# A nanobody against a Bacillus chagasin-domain protein

A histidine on one strand of the target stood out in this site, hydrogen-bonded to both CDR1 and the framework of the starting nanobody, with isoleucines nearby. The target was a Bacillus protein containing a chagasin domain, of proteinase inhibitor family I42.

Target sequence: MSHSQPLLILTQKDHGKIIPLHIGQVFSIQLIENPTTGYRWTVCTIPEVHLLTEKFQSYSISEEAIGHTGIRLFQFQVIHTGIHELQFKHWREWQGEASIIEKFQVCLHII

Starting nanobody: QVQLQESGGGLVQAGGSLRLSCAASGSVSSIYHNGWYRQAPGKEREFVAAITRGGRTSYRDSVKGRFTISRDNAKNTVYLQMNSLKPEDTAVYYCAAVTDEGGEPDVYWGQGTQVTVSS

Here is the predicted structure of the unmutated complex.
Amino acid sequence: MSHSQPLLILTQKDHGKIIPLHIGQVFSIQLIENPTTGYRWTVCTIPEVHLLTEKFQSYSISEEAIGHTGIRLFQFQVIHTGIHELQFKHWREWQGEASIIEKFQVCLHII
Amino acid sequence: QVQLQESGGGLVQAGGSLRLSCAASGSVSSIYHNGWYRQAPGKEREFVAAITRGGRTSYRDSVKGRFTISRDNAKNTVYLQMNSLKPEDTAVYYCAAVTDEGGEPDVYWGQGTQVTVSS
């Protein structure tokens, strides 16, 4: 009997937490971003997870608010057991590490 | 439920060594991962080391080569051997256990043990 679990959604408030997961589990990380500033969240990939979806969802419902503040959404599937930090940078990637304005990380414990 | 009790903390000069212990009791057969985390004053708690049920280890980059995690299954005890200690290692060290009972994972924490490394 496979167990059915609600989608686990993590936000900035979960920074630094231990996140226990199972093989095959799908989870989401949702981070606040204003892409009109040129700053974007990117993930440092790890072998334990596979990125399924990355998209931006405007915080405002209005279509005229394109490029305003919203949520950068990452969705992952767990594919290997292990223990690894999953890390994100909020930066202008073309400007390199000196442009990082924020980091986000969680410690995945995959069983 | 799992209960965790740390011991072995203390004051040590830079370059010295300490061995932390984390004794587990309760539903210990449900433990899949054991780990050590630390929190220095004014800082977020951070990962230090972890070990899986199968013995695979993982370490924070800044402690690789200096710290070793191990487990004695007969005693239900996890150890952190800390060598070549630096003042930057000063923190409260917490052990953690990640459990799974019937597909419902959970995280348990000890109360912490102070490690102070003097220069």

All structures and outcomes here were computed predictions, untested by experiment. Numbering is sequential along each chain, following no antibody scheme, which makes that histidine target H109. Residues belong to the binder unless marked as the target's. Each variant was made from, and compared with, the best design so far, called the baseline.

## 1. Positions 56 and 58

The first variant changed R to Y at position 56 and S to I at position 58, both in CDR2. R56 had grazed target T81, while S58 lay against target I83 and hydrogen-bonded to its backbone. The predicted interface became much weaker, with no reliable binding arrangement. Losing the serine's bond may have contributed.

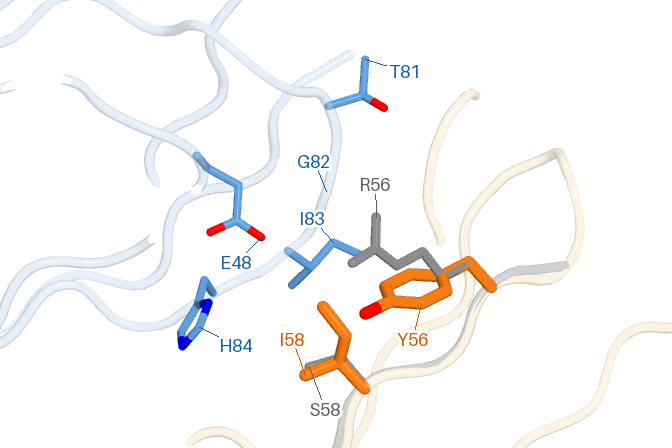
R to Y at 56 and S to I at 58, overlaid on the baseline pose, with old side chains gray, new ones orange, and target residues including T81 and I83 blue. In every panel, a dashed line is a polar contact in that particular model; a bond that most other predictions lack is treated as absent in the text.

## 2. Positions 33 and 51

H to I at position 33 in CDR1 came with I to M at position 51 in CDR2. H33 had nestled against target I83 and H109 through I111, hydrogen-bonding to target H109 and the target I110 backbone; I51 only skimmed target I83. The pair likely disfavored complex formation. The nanobody could not be placed confidently, perhaps because isoleucine cannot make the histidine's hydrogen bonds.

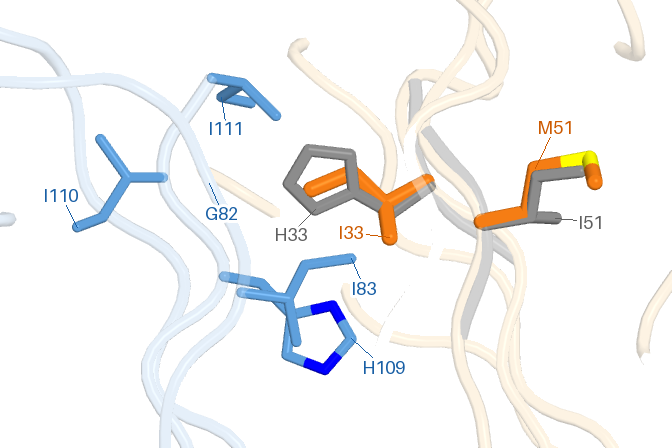
H to I at 33 and I to M at 51, overlaid on the baseline pose near target I83 and H109.

## 3. Positions 103 and 105

In CDR3, G to T at position 103 accompanied P to V at position 105. The glycine had brushed target H3 and H22, and the proline rested on target P20 and H22. These changes sharply reduced predicted binding, and no dependable pose emerged. Glycine and proline both shape loops, so CDR3 may have been distorted.

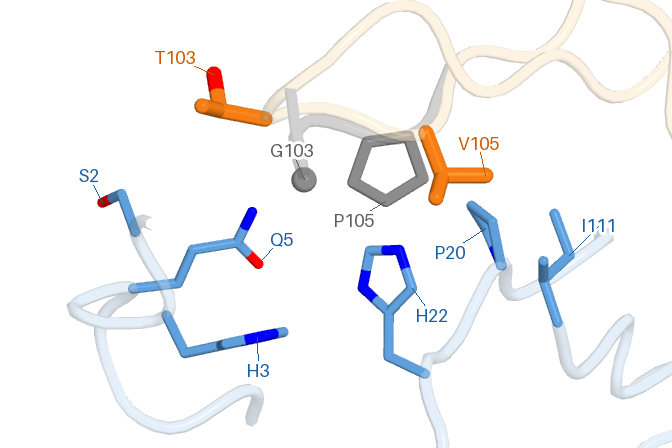
G to T at 103 and P to V at 105, with target H3, P20 and H22.

## 4. Position 107

V to M at position 107 replaced a CDR3 valine seated on target I18 and P20. The prediction: probably a far worse binder. Its placement was uncertain, suggesting that the longer, flexible methionine fitted poorly there.

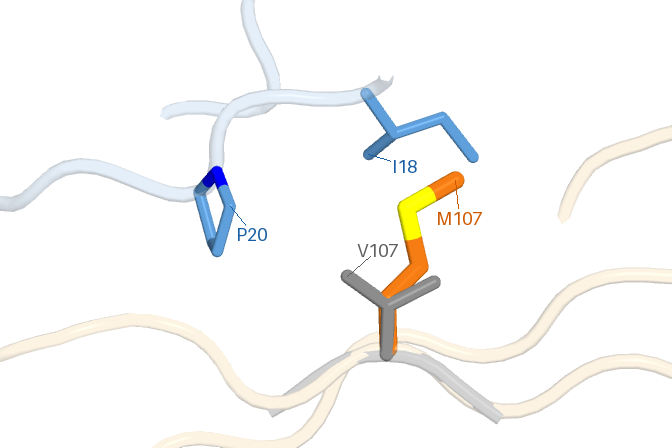
V to M at 107, overlaid on the baseline pose beside target I18 and P20.

## 5. Positions 32 and 51

This variant combined Y to E at position 32, in CDR1, with I to V at position 51. Y32 had leaned on target I111, and I51 just reached target I83. The variant was predicted to engage the target more tightly and became the baseline. Both new residues kept those contacts, while H33 lost target I111, so the contacts did not explain the gain.

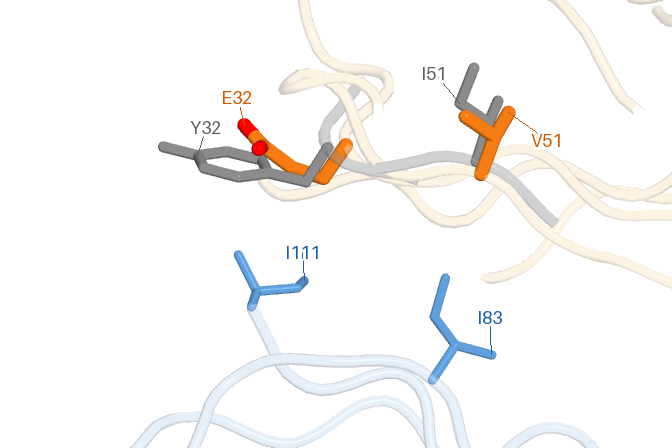
Y to E at 32 and I to V at 51, with target I83 and I111.

## 6. Position 100

D to S at position 100 removed a CDR3 aspartate that hydrogen-bonded to target H22 and touched target I111. According to the prediction, this made the binder worse at holding the target. Serine kept the isoleucine contact but lost the bond, plausibly because it is shorter and uncharged.

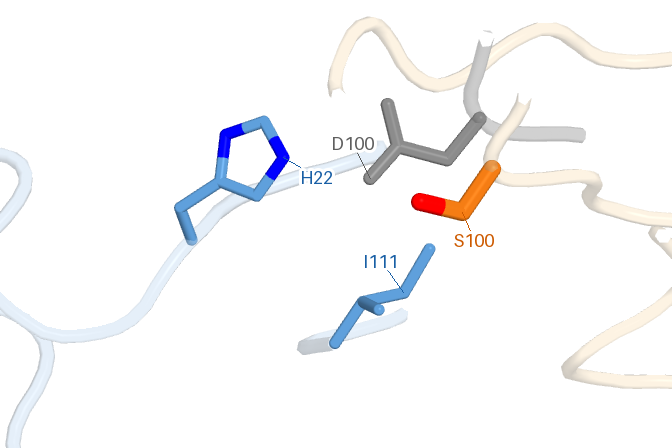
D to S at 100, with target H22 and I111.

## 7. Positions 56 and 98

R to Q at position 56 was paired with V to I at position 98, in CDR3. In this baseline, R56 hydrogen-bonded to target T81, and V98 sat against target H109. The modelled interface became neither clearly stronger nor weaker, and the baseline stayed. Q56 only grazed target T81 and G82, while I98 additionally reached target I18. Either both changes mattered little or they cancelled.

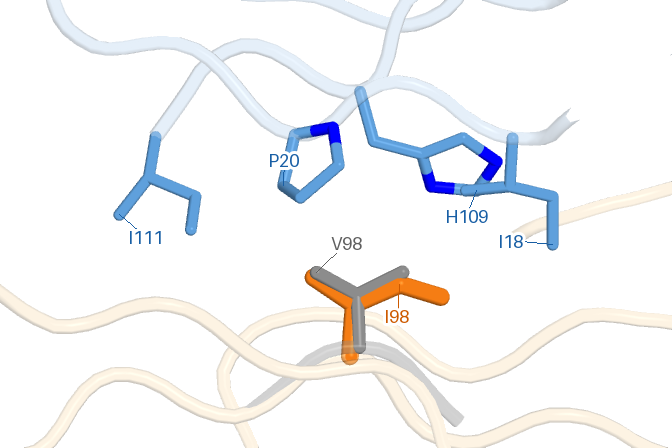
V to I at 98, with target I18 and H109.

## 8. Position 50

A to Y at position 50 enlarged a CDR2 residue lying against target I83. The change was predicted to disfavor complex formation strongly. No convincing pose remained, probably because the ring needed more room than the methyl group had occupied.

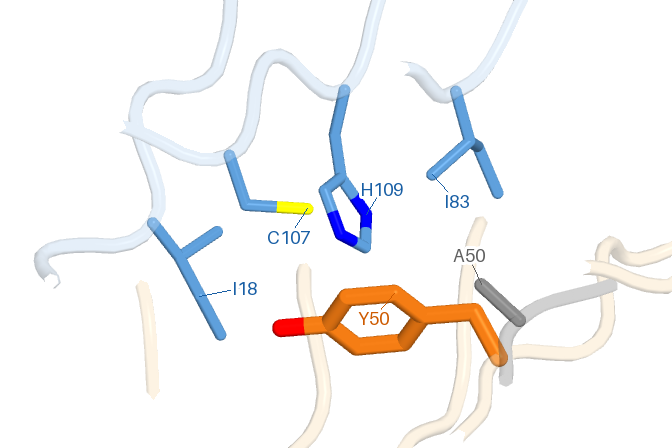
A to Y at 50, with target I83, C107 and H109.

## 9. Positions 96 and 105

A to I at position 96 joined P to L at position 105, both in CDR3. A96 had scarcely reached target I18, while P105 covered target P20 and H22. Together they boosted predicted binding and were carried forward.

I96 now packed against target I18, and L105 added target L21. Elsewhere, H33 regained target I111, while E44, F47 and D100 lost their packing on target H15, E85 and I111, respectively. Fuller hydrophobic packing probably outweighed those losses, though neither change was tested alone.

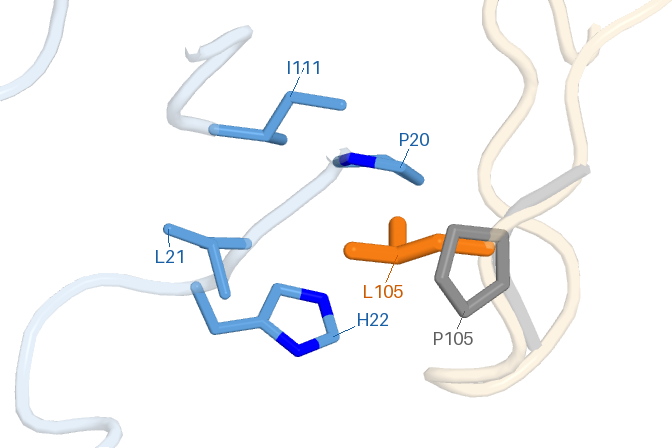
P to L at 105, with target P20, L21 and H22.

## 10. Position 58

S to Y at position 58 replaced the serine hydrogen-bonded to the backbone of target I83. The prediction read as probably a better binder, and this became the baseline. Tyrosine lay across target G82 and I83, and E44 again touched target H15. The ring's broad contact apparently more than repaid the lost bond.

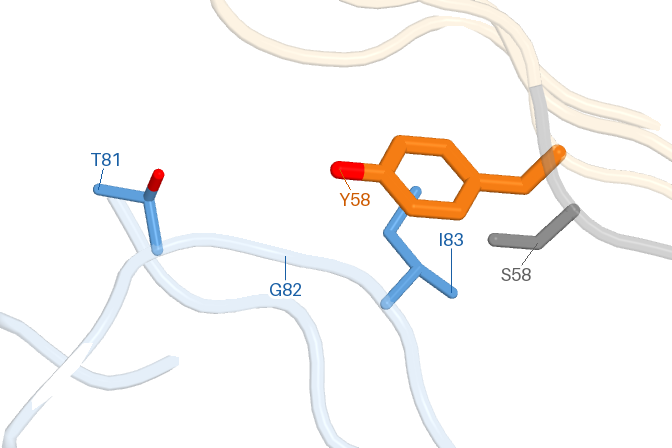
S to Y at 58, with target T81, G82 and I83.

## 11. Positions 58 and 96

Next came Y to W at position 58 and I to V at position 96. Y58 had covered target G82 and I83, and I96 met target I18. The variant was expected to engage less tightly than the baseline. Both replacements kept those partners, and A50 gained target I83, so the contacts offered no clear explanation.

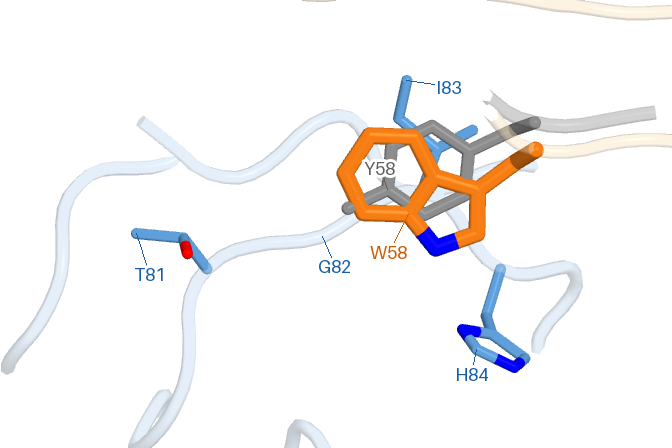
Y to W at 58, with target G82, I83 and H84.

## 12. Positions 58 and 98

Y to A at position 58 took the ring off target G82 and I83, while V to I at position 98 enlarged the residue against target H109. The pair made the modelled binder worse at holding the target. A58 retained only target I83, although I98 added target P20, A50 met target I83, and R56 hydrogen-bonded to target T81. Losing the ring was a plausible cause, but was not isolated.

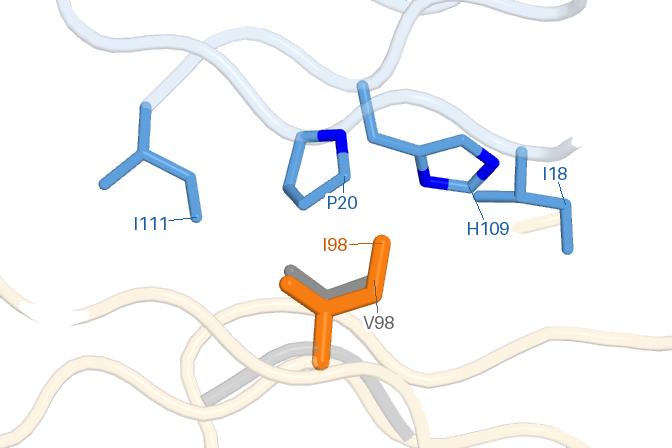
V to I at 98, with target P20 and H109.

## 13. Positions 58 and 98

Y to T at position 58 and V to Y at position 98 again altered the residues lying on target G82 and I83 and on target H109. The computed interface became far weaker, without a trustworthy pose. Crowding at 98, lost packing at 58, or both could have been responsible.

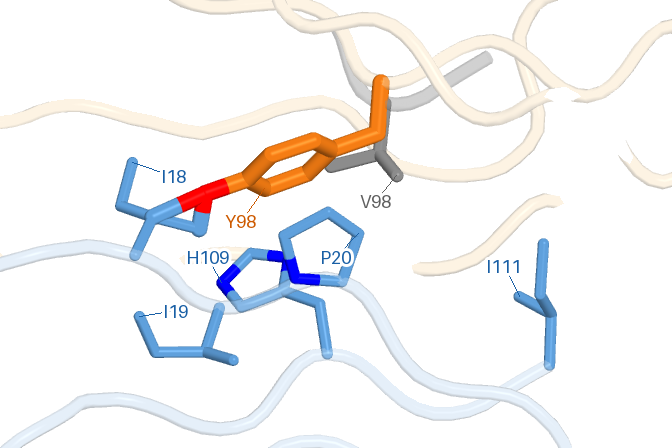
V to Y at 98, with target I18, P20 and H109.

## 14. Position 58

Y to W at position 58, over target G82 and I83, was now made alone. It likely disfavored complex formation. Tryptophan touched the same residues, leaving the cause unclear, though its bulkier ring may have fitted less well. Variant 11 could therefore have declined without any harm from V96.

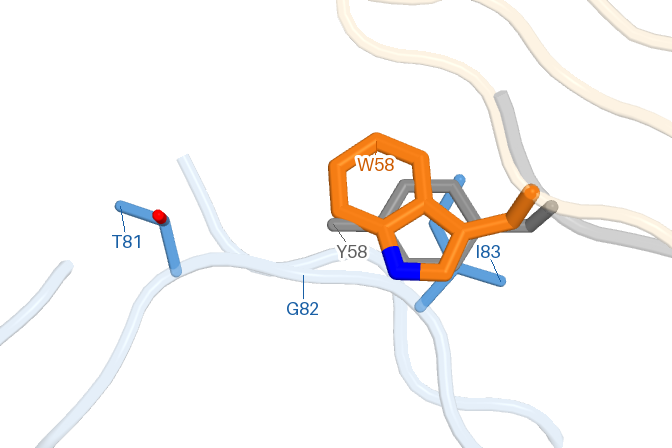
Y to W at 58, with target T81, G82 and I83.

## 15. Position 51

V to I at position 51 restored the original residue where valine made no lasting target contact. This did not appreciably alter predicted binding, and the baseline kept valine. Isoleucine made no lasting contact either, and F47 lost target C107. The result hinted that E32 had driven the gain in variant 5, although the background now differed.

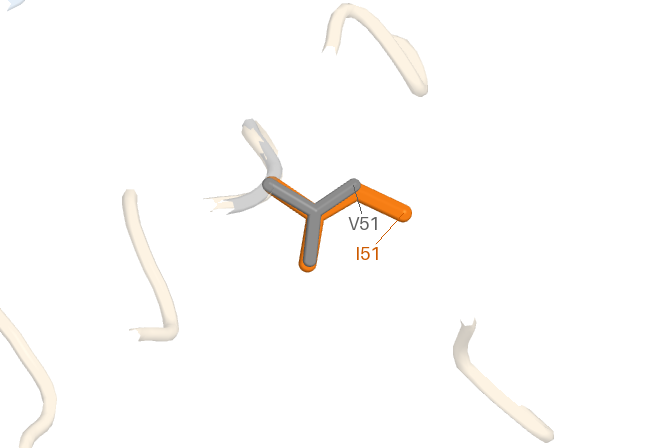
V to I at 51, with no target residue near enough to draw.

## 16. Position 107

V to R at position 107 replaced the valine resting on target I18 and P20. The prediction: probably a much worse binder. No reliable complex emerged. As with methionine, length may have been the problem, here compounded by a charge against nonpolar surface.

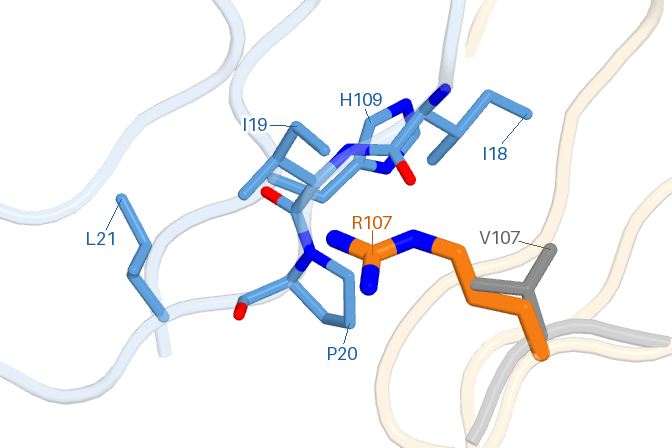
V to R at 107, overlaid on the baseline pose near target I18 and P20.

## What this target wanted

The best design was variant 10, carrying E32, V51, Y58, I96 and L105. Its interface was modelled confidently, and its predicted binding was far better than the starting nanobody's.

Final sequence: QVQLQESGGGLVQAGGSLRLSCAASGSVSSIEHNGWYRQAPGKEREFVAAVTRGGRTYYRDSVKGRFTISRDNAKNTVYLQMNSLKPEDTAVYYCIAVTDEGGELDVYWGQGTQVTVSS

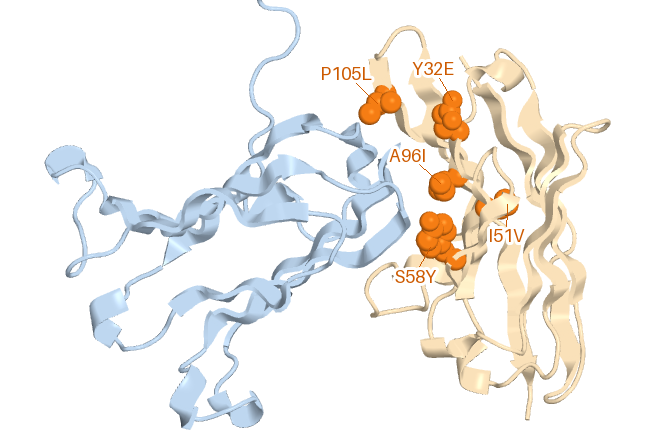
The final complex, with the target pale blue, the binder pale orange, and side chains differing from the start as orange spheres.

The predictions favored hydrophobic cover for the target's strands and polar partners for its histidines. Aliphatic I96, L105 and V107, with framework Y37 and W109, covered the patch around target I18 and P20. Target I83 was met by H33, F47 and Y58, where tyrosine outperformed both serine and tryptophan, and E32 lay on target I111. H33 and Y37 hydrogen-bonded to target H109, with V98 packed alongside, while acidic D100 and E44 bonded to target H22 and H15, respectively.

The predictions argued against a bulky ring at 50, long or charged side chains at 107, and giving up the aspartate's bond at 100. Less certainly, since the changes came in pairs, they also favored keeping histidine at 33, glycine at 103 and a compact aliphatic residue at 98.